Biochemist: The target is the ParE toxin of the Mesorhizobium parDE type II toxin-antitoxin system: MSRRVRFRPAARVDLRELYLYIADHASPAVAVAYVRRIRVACEKLEFMSRRGQPRDDLGYGIRTLPFEGRATIVYRIDDIGVQIARVFPAGRDYSSKDIPDET

The starting nanobody, numbered sequentially along its chain, is: QVQLQESGGGLVQPGGSLRLSCAASGRTSGIYAWSWFRQAPGKEREFVATAFLDVGETFYADSVQGRFTVSRDNAKNTVYLQMNSLKPEDTAVYYCAIYIQRSGGRNEQYWGQGTQVTVSS

This is the structural model for those sequences.
């Protein structure tokens, strides 16, 4: 079965920054495990894409899903699947300007 | 139960290139990530790169982004670090590490013994 979850470049940068932060403030092992769990949670959205909170104020089809109290996954459901738009650290303020329409 | 063997270190002039290898043997099923770290004399061990196998993502430290590339040979159960445009600041012992998820969900980490890279004129 073809996988329909994809990551925007900005989301990949977000994951890298989260990895570096955790590696520096806790340990590389904690960082690897945590980022892997986020990636797994994102992939599961292929099957349960509507589990996140709708956030149409942030853009068409946008949803947010908190992850383990440390991150918020921001994604869009569209005609071809699920697109991971951003992964923000918990407590960060963000707006539609932080989540552009492009892939 | 898992052994990691780094190789490919050595002495090279600034601007040169080296390719490091890390081969894993033993109970290697369940590897989900490979990392490279380095430690210069008198400094803490620092992150260089991590490749996530199950999700196809590779992260690099800012200091090596664009100069270093991670690649894999699955048939040989080996990961590589291609190091280009080397600088004296890259001088360090380079370590590889792997991350394995076992049946039952337990995560394990294994380290290699390191290979010396020296960038000097």
């Amino acid at each position: 079965m073809s996988r329909r979850v994809r990551f925007r470049p900005a989301a990949r940068v977000d994951l890298r920054e989260l990895y570096l932060y955790i590696a520096d403030h806790a340990s590389p092992a904690v960082a690897v495990a945590y980022v892997r769990r986020i990636r797994v949670a994102c992939e599961k959205l292929e099957f349960m894409s509507r589990r996140g909170q709708p956030r149409d104020d942030l853009g068409y089809g946008i949803r947010t899903l908190p992850f383990e109290g440390r991150a918020t996954i921001v994604y869009r459901i569209d005609d071809i699947g699920v697109q991971i738009a951003r992964v923000f650290p918990a407590g960060r303020d963000y707006s539609s300007k932080d989540i552009p329409d492009e892939t | 139960q898992v052994q990691l063997q780094e190789s490919g270190g050595g002495l090279v002039q600034p601007g040169g290139s080296l390719r490091l290898s890390c081969a894993a043997s033993g109970r290697t099923s369940g590897i989900y990530a490979w990392s490279w770290f380095r430690q210069a004399p008198g400094k803490e061990r620092e992150f260089v790169a991590t490749a996530f196998l199950d999700v196809g993502e590779t992260f690099y430290a800012d200091s090596v982004q664009g100069r270093f590339t991670v690649s894999r040979d699955n048939a040989k159960n080996t990961v590589y670090l291609q190091m280009n445009s080397l600088k004296p600041e890259d001088t360090a012992v380079y370590y590889c590490a792997i991350y394995i998820q076992r049946s039952g969900g337990r995560n394990e980490q294994y380290w290699g013994q390191g290979t010396q890279v020296t960038v000097s004129s």

Structural biologist: Every structure and binding effect here is computed from a prediction of the interface, rather than measured.

Biochemist: Would the binder's p.Tyr32Asp variant be a stronger or a weaker candidate?

Structural biologist: Weaker than the start, the prediction says. Tyr32 in CDR1 rests against target Arg36. Aspartate could in principle pair with that arginine, but no reliable binding pose emerges, suggesting that a charge cannot stand in for the ring.

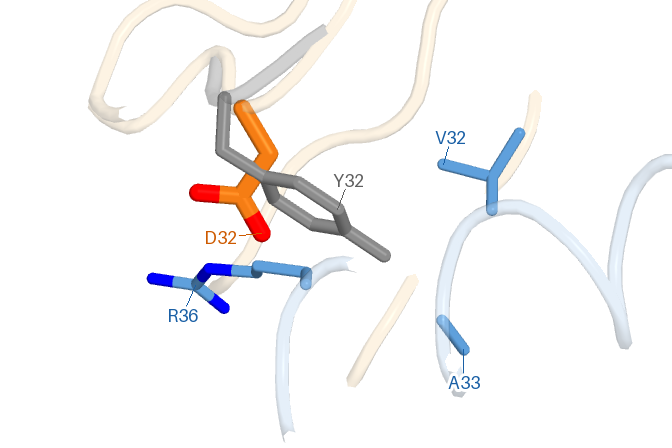
The p.Tyr32Asp variant is laid onto the earlier pose, with the old side chain gray, the new one orange, and target Val32, Ala33 and Arg36 blue. These views use one predicted model apiece and draw its polar contacts as dashes; the text goes by what most predictions agree on, which may be fewer bonds.

Biochemist: Should p.Tyr32Ala be considered a gain-of-binding variant?

Structural biologist: No, it loses predicted binding. Alanine leaves only a methyl group where the ring meets target Arg36, probably too little to reach it, and the binder's placement becomes uncertain.

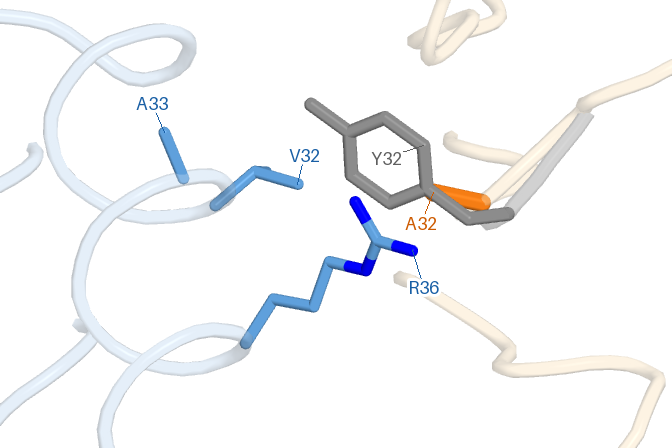
The p.Tyr32Ala variant is overlaid on the earlier pose beside target Val32, Ala33 and Arg36.

Biochemist: Would p.Ala33Leu be an affinity-maturing replacement?

Structural biologist: No, it erodes predicted affinity. The binder's Ala33, in CDR1, only grazes target Val32. With leucine there is no convincing docked arrangement, perhaps because the larger side chain lacks room.

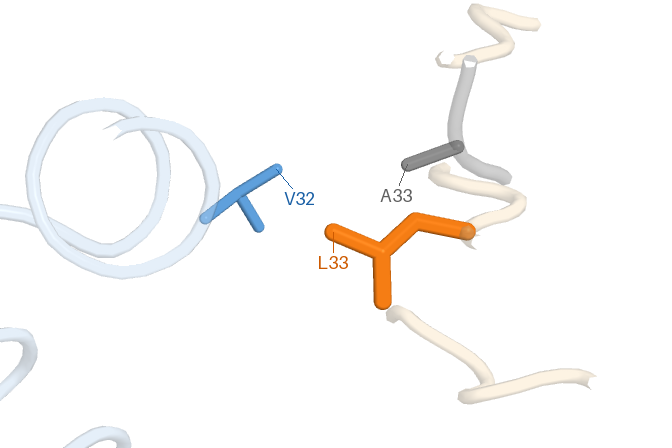
The p.Ala33Leu replacement is shown with target Val32.

Biochemist: Describe the binding consequence of p.Tyr32Ser.

Structural biologist: Decline, as modelled. Serine keeps a hydroxyl but gives up the ring against target Arg36, and the pose is again unreliable. All three small substitutes point to the value of tyrosine's broad aromatic surface.

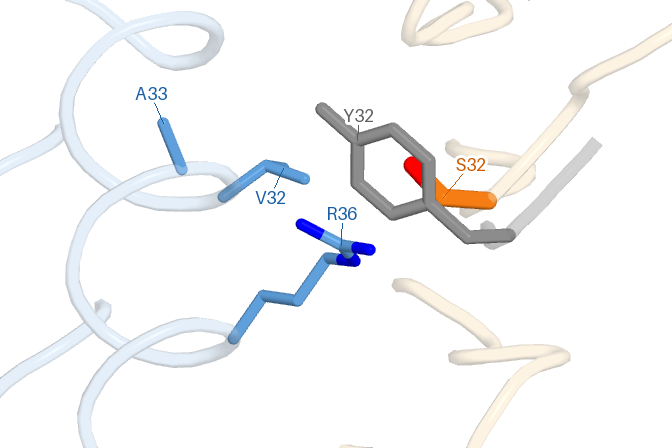
The p.Tyr32Ser replacement appears with target Val32, Ala33 and Arg36.

Biochemist: Is p.Tyr32Asp + p.Phe52Asn better, worse or a tie?

Structural biologist: Worse, by prediction, so the start remains the running best. Besides the tyrosine on target Arg36, this removes the CDR2 phenylalanine covering target Val32 and Val35, and no dependable complex results. Polar asparagine seems a poor partner for valines, but its share is unclear because p.Tyr32Asp already hurts alone.

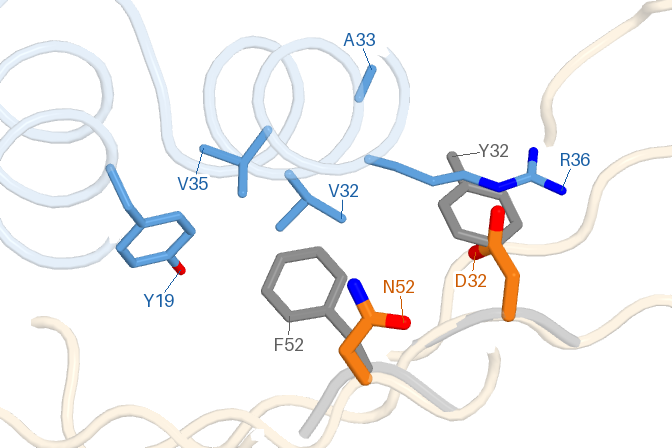
The p.Tyr32Asp + p.Phe52Asn variant is laid onto the earlier pose near target Tyr19, Val32, Val35 and Arg36.

Biochemist: True or false: p.Val55Trp would cost the binder some of its binding.

Structural biologist: False; the predicted gain is large, and this becomes the running best. Valine at this CDR2 position touches target Arg39. Tryptophan keeps that contact and also reaches target Phe7 and Leu15, so its large ring probably buries hydrophobic surface that valine leaves uncovered.

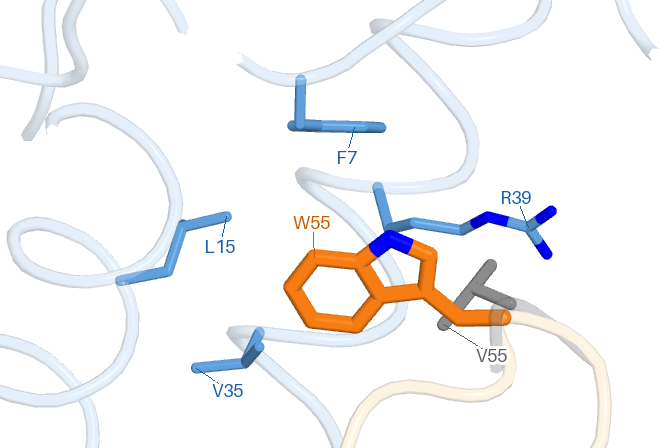
The p.Val55Trp replacement is shown among target Phe7, Leu15, Val35 and Arg39.

Biochemist: On that background, does p.Thr50Val make a stronger or a weaker candidate?

Structural biologist: Stronger, it seems from the prediction, and it joins Trp55 in the running best. Thr50 in CDR2 hydrogen-bonds to target Tyr19, whereas the similarly shaped valine makes nonpolar contact with it. Binder Trp55 also picks up target Val35 as binder Phe59 loses it. A methyl group may simply be easier to bury here than a hydroxyl.

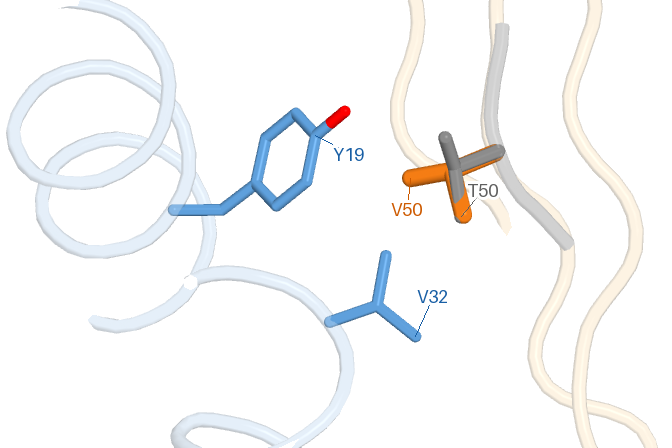
The p.Thr50Val replacement appears beside target Tyr19 and Val32.

Biochemist: Does p.Asp54Asn count as a gain-of-binding variant?

Structural biologist: No, computed binding falls sharply. Asp54 in CDR2 forms salt bridges with target Arg36 and Arg39. Asparagine is nearly the same size but neutral, and the binder can no longer be placed with confidence, which suggests the negative charge matters.

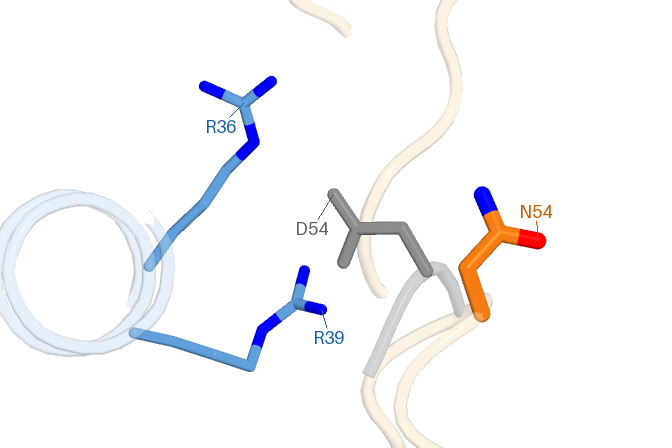
The p.Asp54Asn replacement is shown with target Arg36 and Arg39.

Biochemist: Would p.Phe59Met mature the affinity?

Structural biologist: No, expected affinity drops steeply. Phe59 in CDR2 lies against target Leu15, Arg16 and Tyr19. Methionine reaches the same residues, although binder Gln109 in CDR3 loses touch with target Ala29. The contacts hardly explain so large a drop; perhaps a rigid, flat ring fits better than a flexible chain.

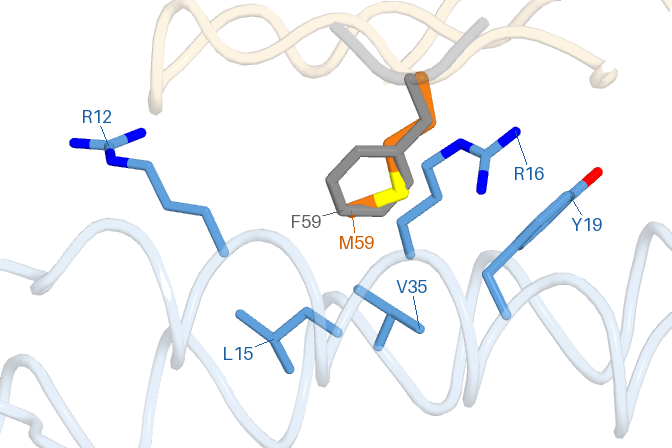
The p.Phe59Met replacement is drawn with target residues including Leu15, Arg16 and Tyr19.

Biochemist: What does p.Phe52Met do to binding?

Structural biologist: Decline, and a large one in the prediction. Both side chains meet target Val32 and Val35, so the contacts alone give no explanation. Phenylalanine may cover those valines more snugly.

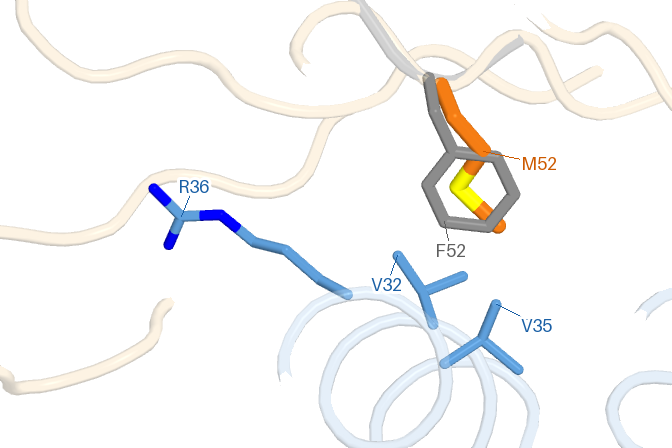
The p.Phe52Met replacement appears with target Val32, Val35 and Arg36.

Biochemist: How would you tag p.Gly56Asp: better, worse or tie?

Structural biologist: A predicted tie, so it is not carried forward. Neither glycine nor aspartate at this CDR2 position makes a lasting contact with the target, which may be why the replacement matters so little.

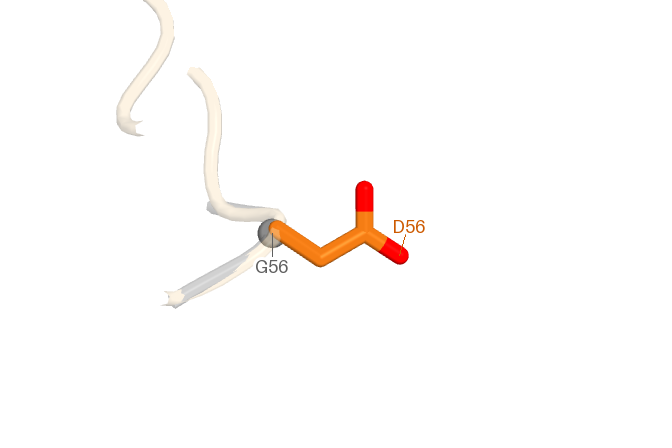
The p.Gly56Asp replacement is shown with no target residue near enough to draw.

Biochemist: True or false: p.Phe59Ile + p.Tyr99Ile would cost some binding.

Structural biologist: True, much of the predicted binding is lost. Ile59 keeps target Arg16 but gives up Leu15 and Tyr19, while Ile99 in CDR3 retains tyrosine's contacts with target Ala29 and Val32. Binder Ala33 gains target Val32, and binder Trp55 loses target Val35. The reduced packing at position 59 is a plausible cause, but neither replacement is examined alone.

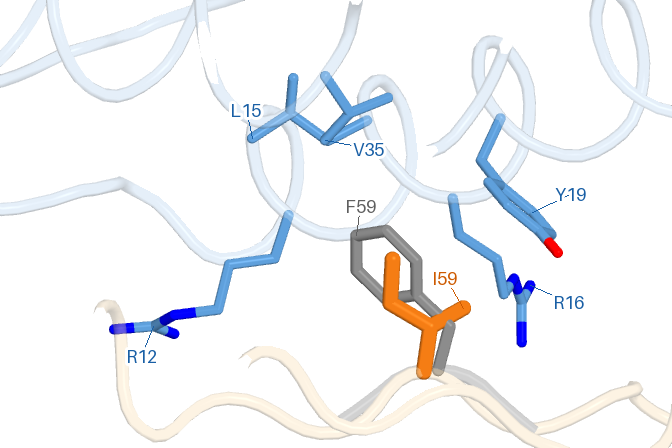
The p.Phe59Ile replacement is shown with target residues including Leu15, Arg16 and Tyr19.

Biochemist: Would p.Tyr99Trp be a stronger or a weaker candidate?

Structural biologist: Weaker, as computed. Tryptophan keeps tyrosine's contacts with target Ala29 and Val32 and adds Pro28, so lost contacts cannot explain it. The bulkier ring may sit less comfortably against that helix.

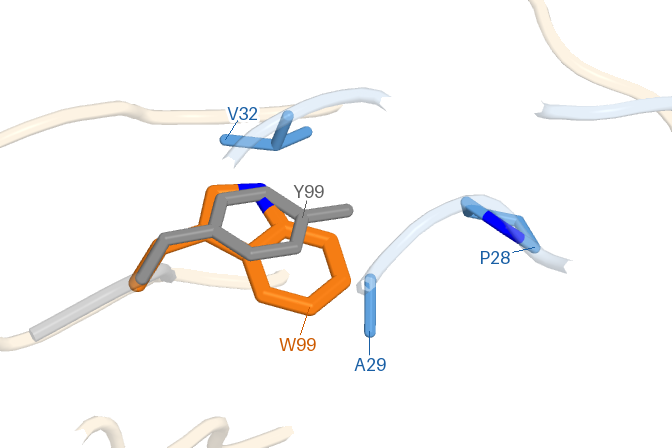
The p.Tyr99Trp replacement appears beside target Pro28, Ala29 and Val32.

Biochemist: Should p.Gln101Lys be considered a gain-of-binding variant?

Structural biologist: No, predicted binding is about level, and the running best keeps glutamine. Gln101 in CDR3 hydrogen-bonds to target Arg36. Lysine instead puts a positive charge near that arginine, and binder Trp55 loses target Val35. Both look unfavorable, so the contacts do not account for the tie.

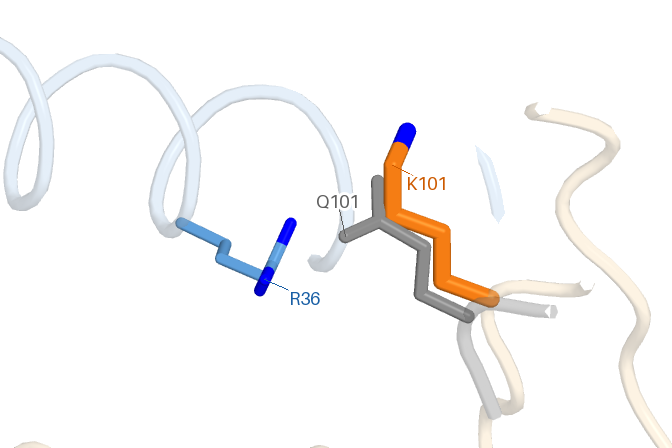
The p.Gln101Lys replacement is shown with target Arg36.

Biochemist: Is p.Phe59Val an affinity-maturing replacement?

Structural biologist: No, it severely erodes modelled affinity. Valine touches target Arg16, Tyr19 and now Leu20, but misses Leu15. Target Arg16 also loses its backbone hydrogen bond with binder Tyr60 and its salt bridge with binder Asp62, while binder Gln109 parts from target Ala29. The phenylalanine may help seat the neighboring framework as well as supplying its own packing.

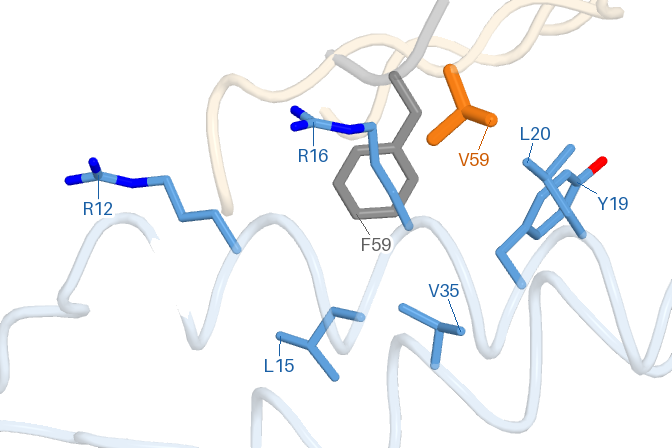
The p.Phe59Val replacement is drawn with target residues including Leu15, Arg16, Tyr19 and Leu20.

Biochemist: Give me a verdict on the binding consequence of p.Gly56Asp + p.Glu57Met.

Structural biologist: Improvement, by prediction, making this the running best. Glu57 in CDR2 forms a salt bridge with target Arg12; methionine instead nestles against target Phe7, Arg12 and Leu15. Asp56 takes over the salt bridge and adds a backbone hydrogen bond to Arg12, where glycine has no stable contact. Binder Leu53 also gains a backbone hydrogen bond to target Arg39. Since p.Gly56Asp alone ties, the pair may cooperate, though p.Glu57Met is never examined by itself.

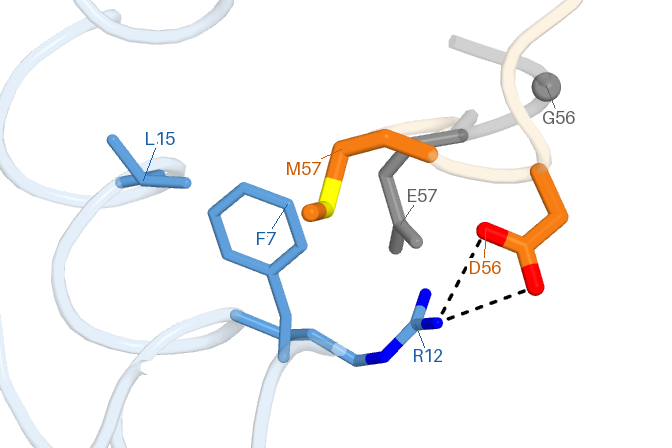
The p.Gly56Asp + p.Glu57Met replacements appear with target Phe7, Arg12 and Leu15.

Biochemist: Which design is best overall?

Structural biologist: The one carrying p.Thr50Val + p.Val55Trp + p.Gly56Asp + p.Glu57Met, all in CDR2. It has a confidently modelled interface and is predicted to bind far better than the start. Its sequence is: QVQLQESGGGLVQPGGSLRLSCAASGRTSGIYAWSWFRQAPGKEREFVAVAFLDWDMTFYADSVQGRFTVSRDNAKNTVYLQMNSLKPEDTAVYYCAIYIQRSGGRNEQYWGQGTQVTVSS

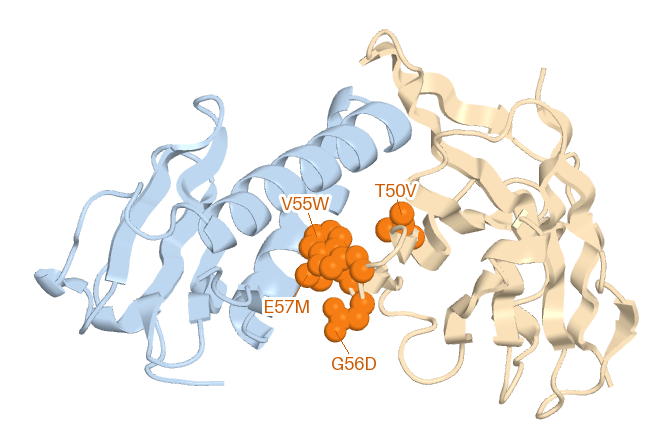
The whole final complex shows the target in pale blue and the binder in pale orange, with side chains that differ from the start as orange spheres.

Biochemist: What does this target want from a binder?

Structural biologist: The predictions favor hydrophobic coverage of its helical face, with acidic partners for the surrounding arginines. On the binder, that means large Trp55 and flexible Met57 over target Phe7 and Leu15, nonpolar Val50 against target Tyr19, and aromatic rings at Tyr32, Phe52 and Phe59. Binder Tyr99 covers target Ala29 and Val32, while framework Phe37 meets target Pro28 and framework Phe47 meets target Tyr19 and Leu20.

For charge, they favor binder Asp54 near target Arg39, although the final model shows a backbone hydrogen bond there rather than the earlier salt bridges. Binder Asp56, alongside Met57, pairs with target Arg12, and binder Asp62 with target Arg16.

They argue against shrinking binder Tyr32, neutralizing Asp54, or exchanging Phe52 or Phe59 for nonaromatic side chains, even hydrophobic ones. Extra bulk also needs the right site: it is favored at binder position 55, but not as leucine at 33 or tryptophan at 99.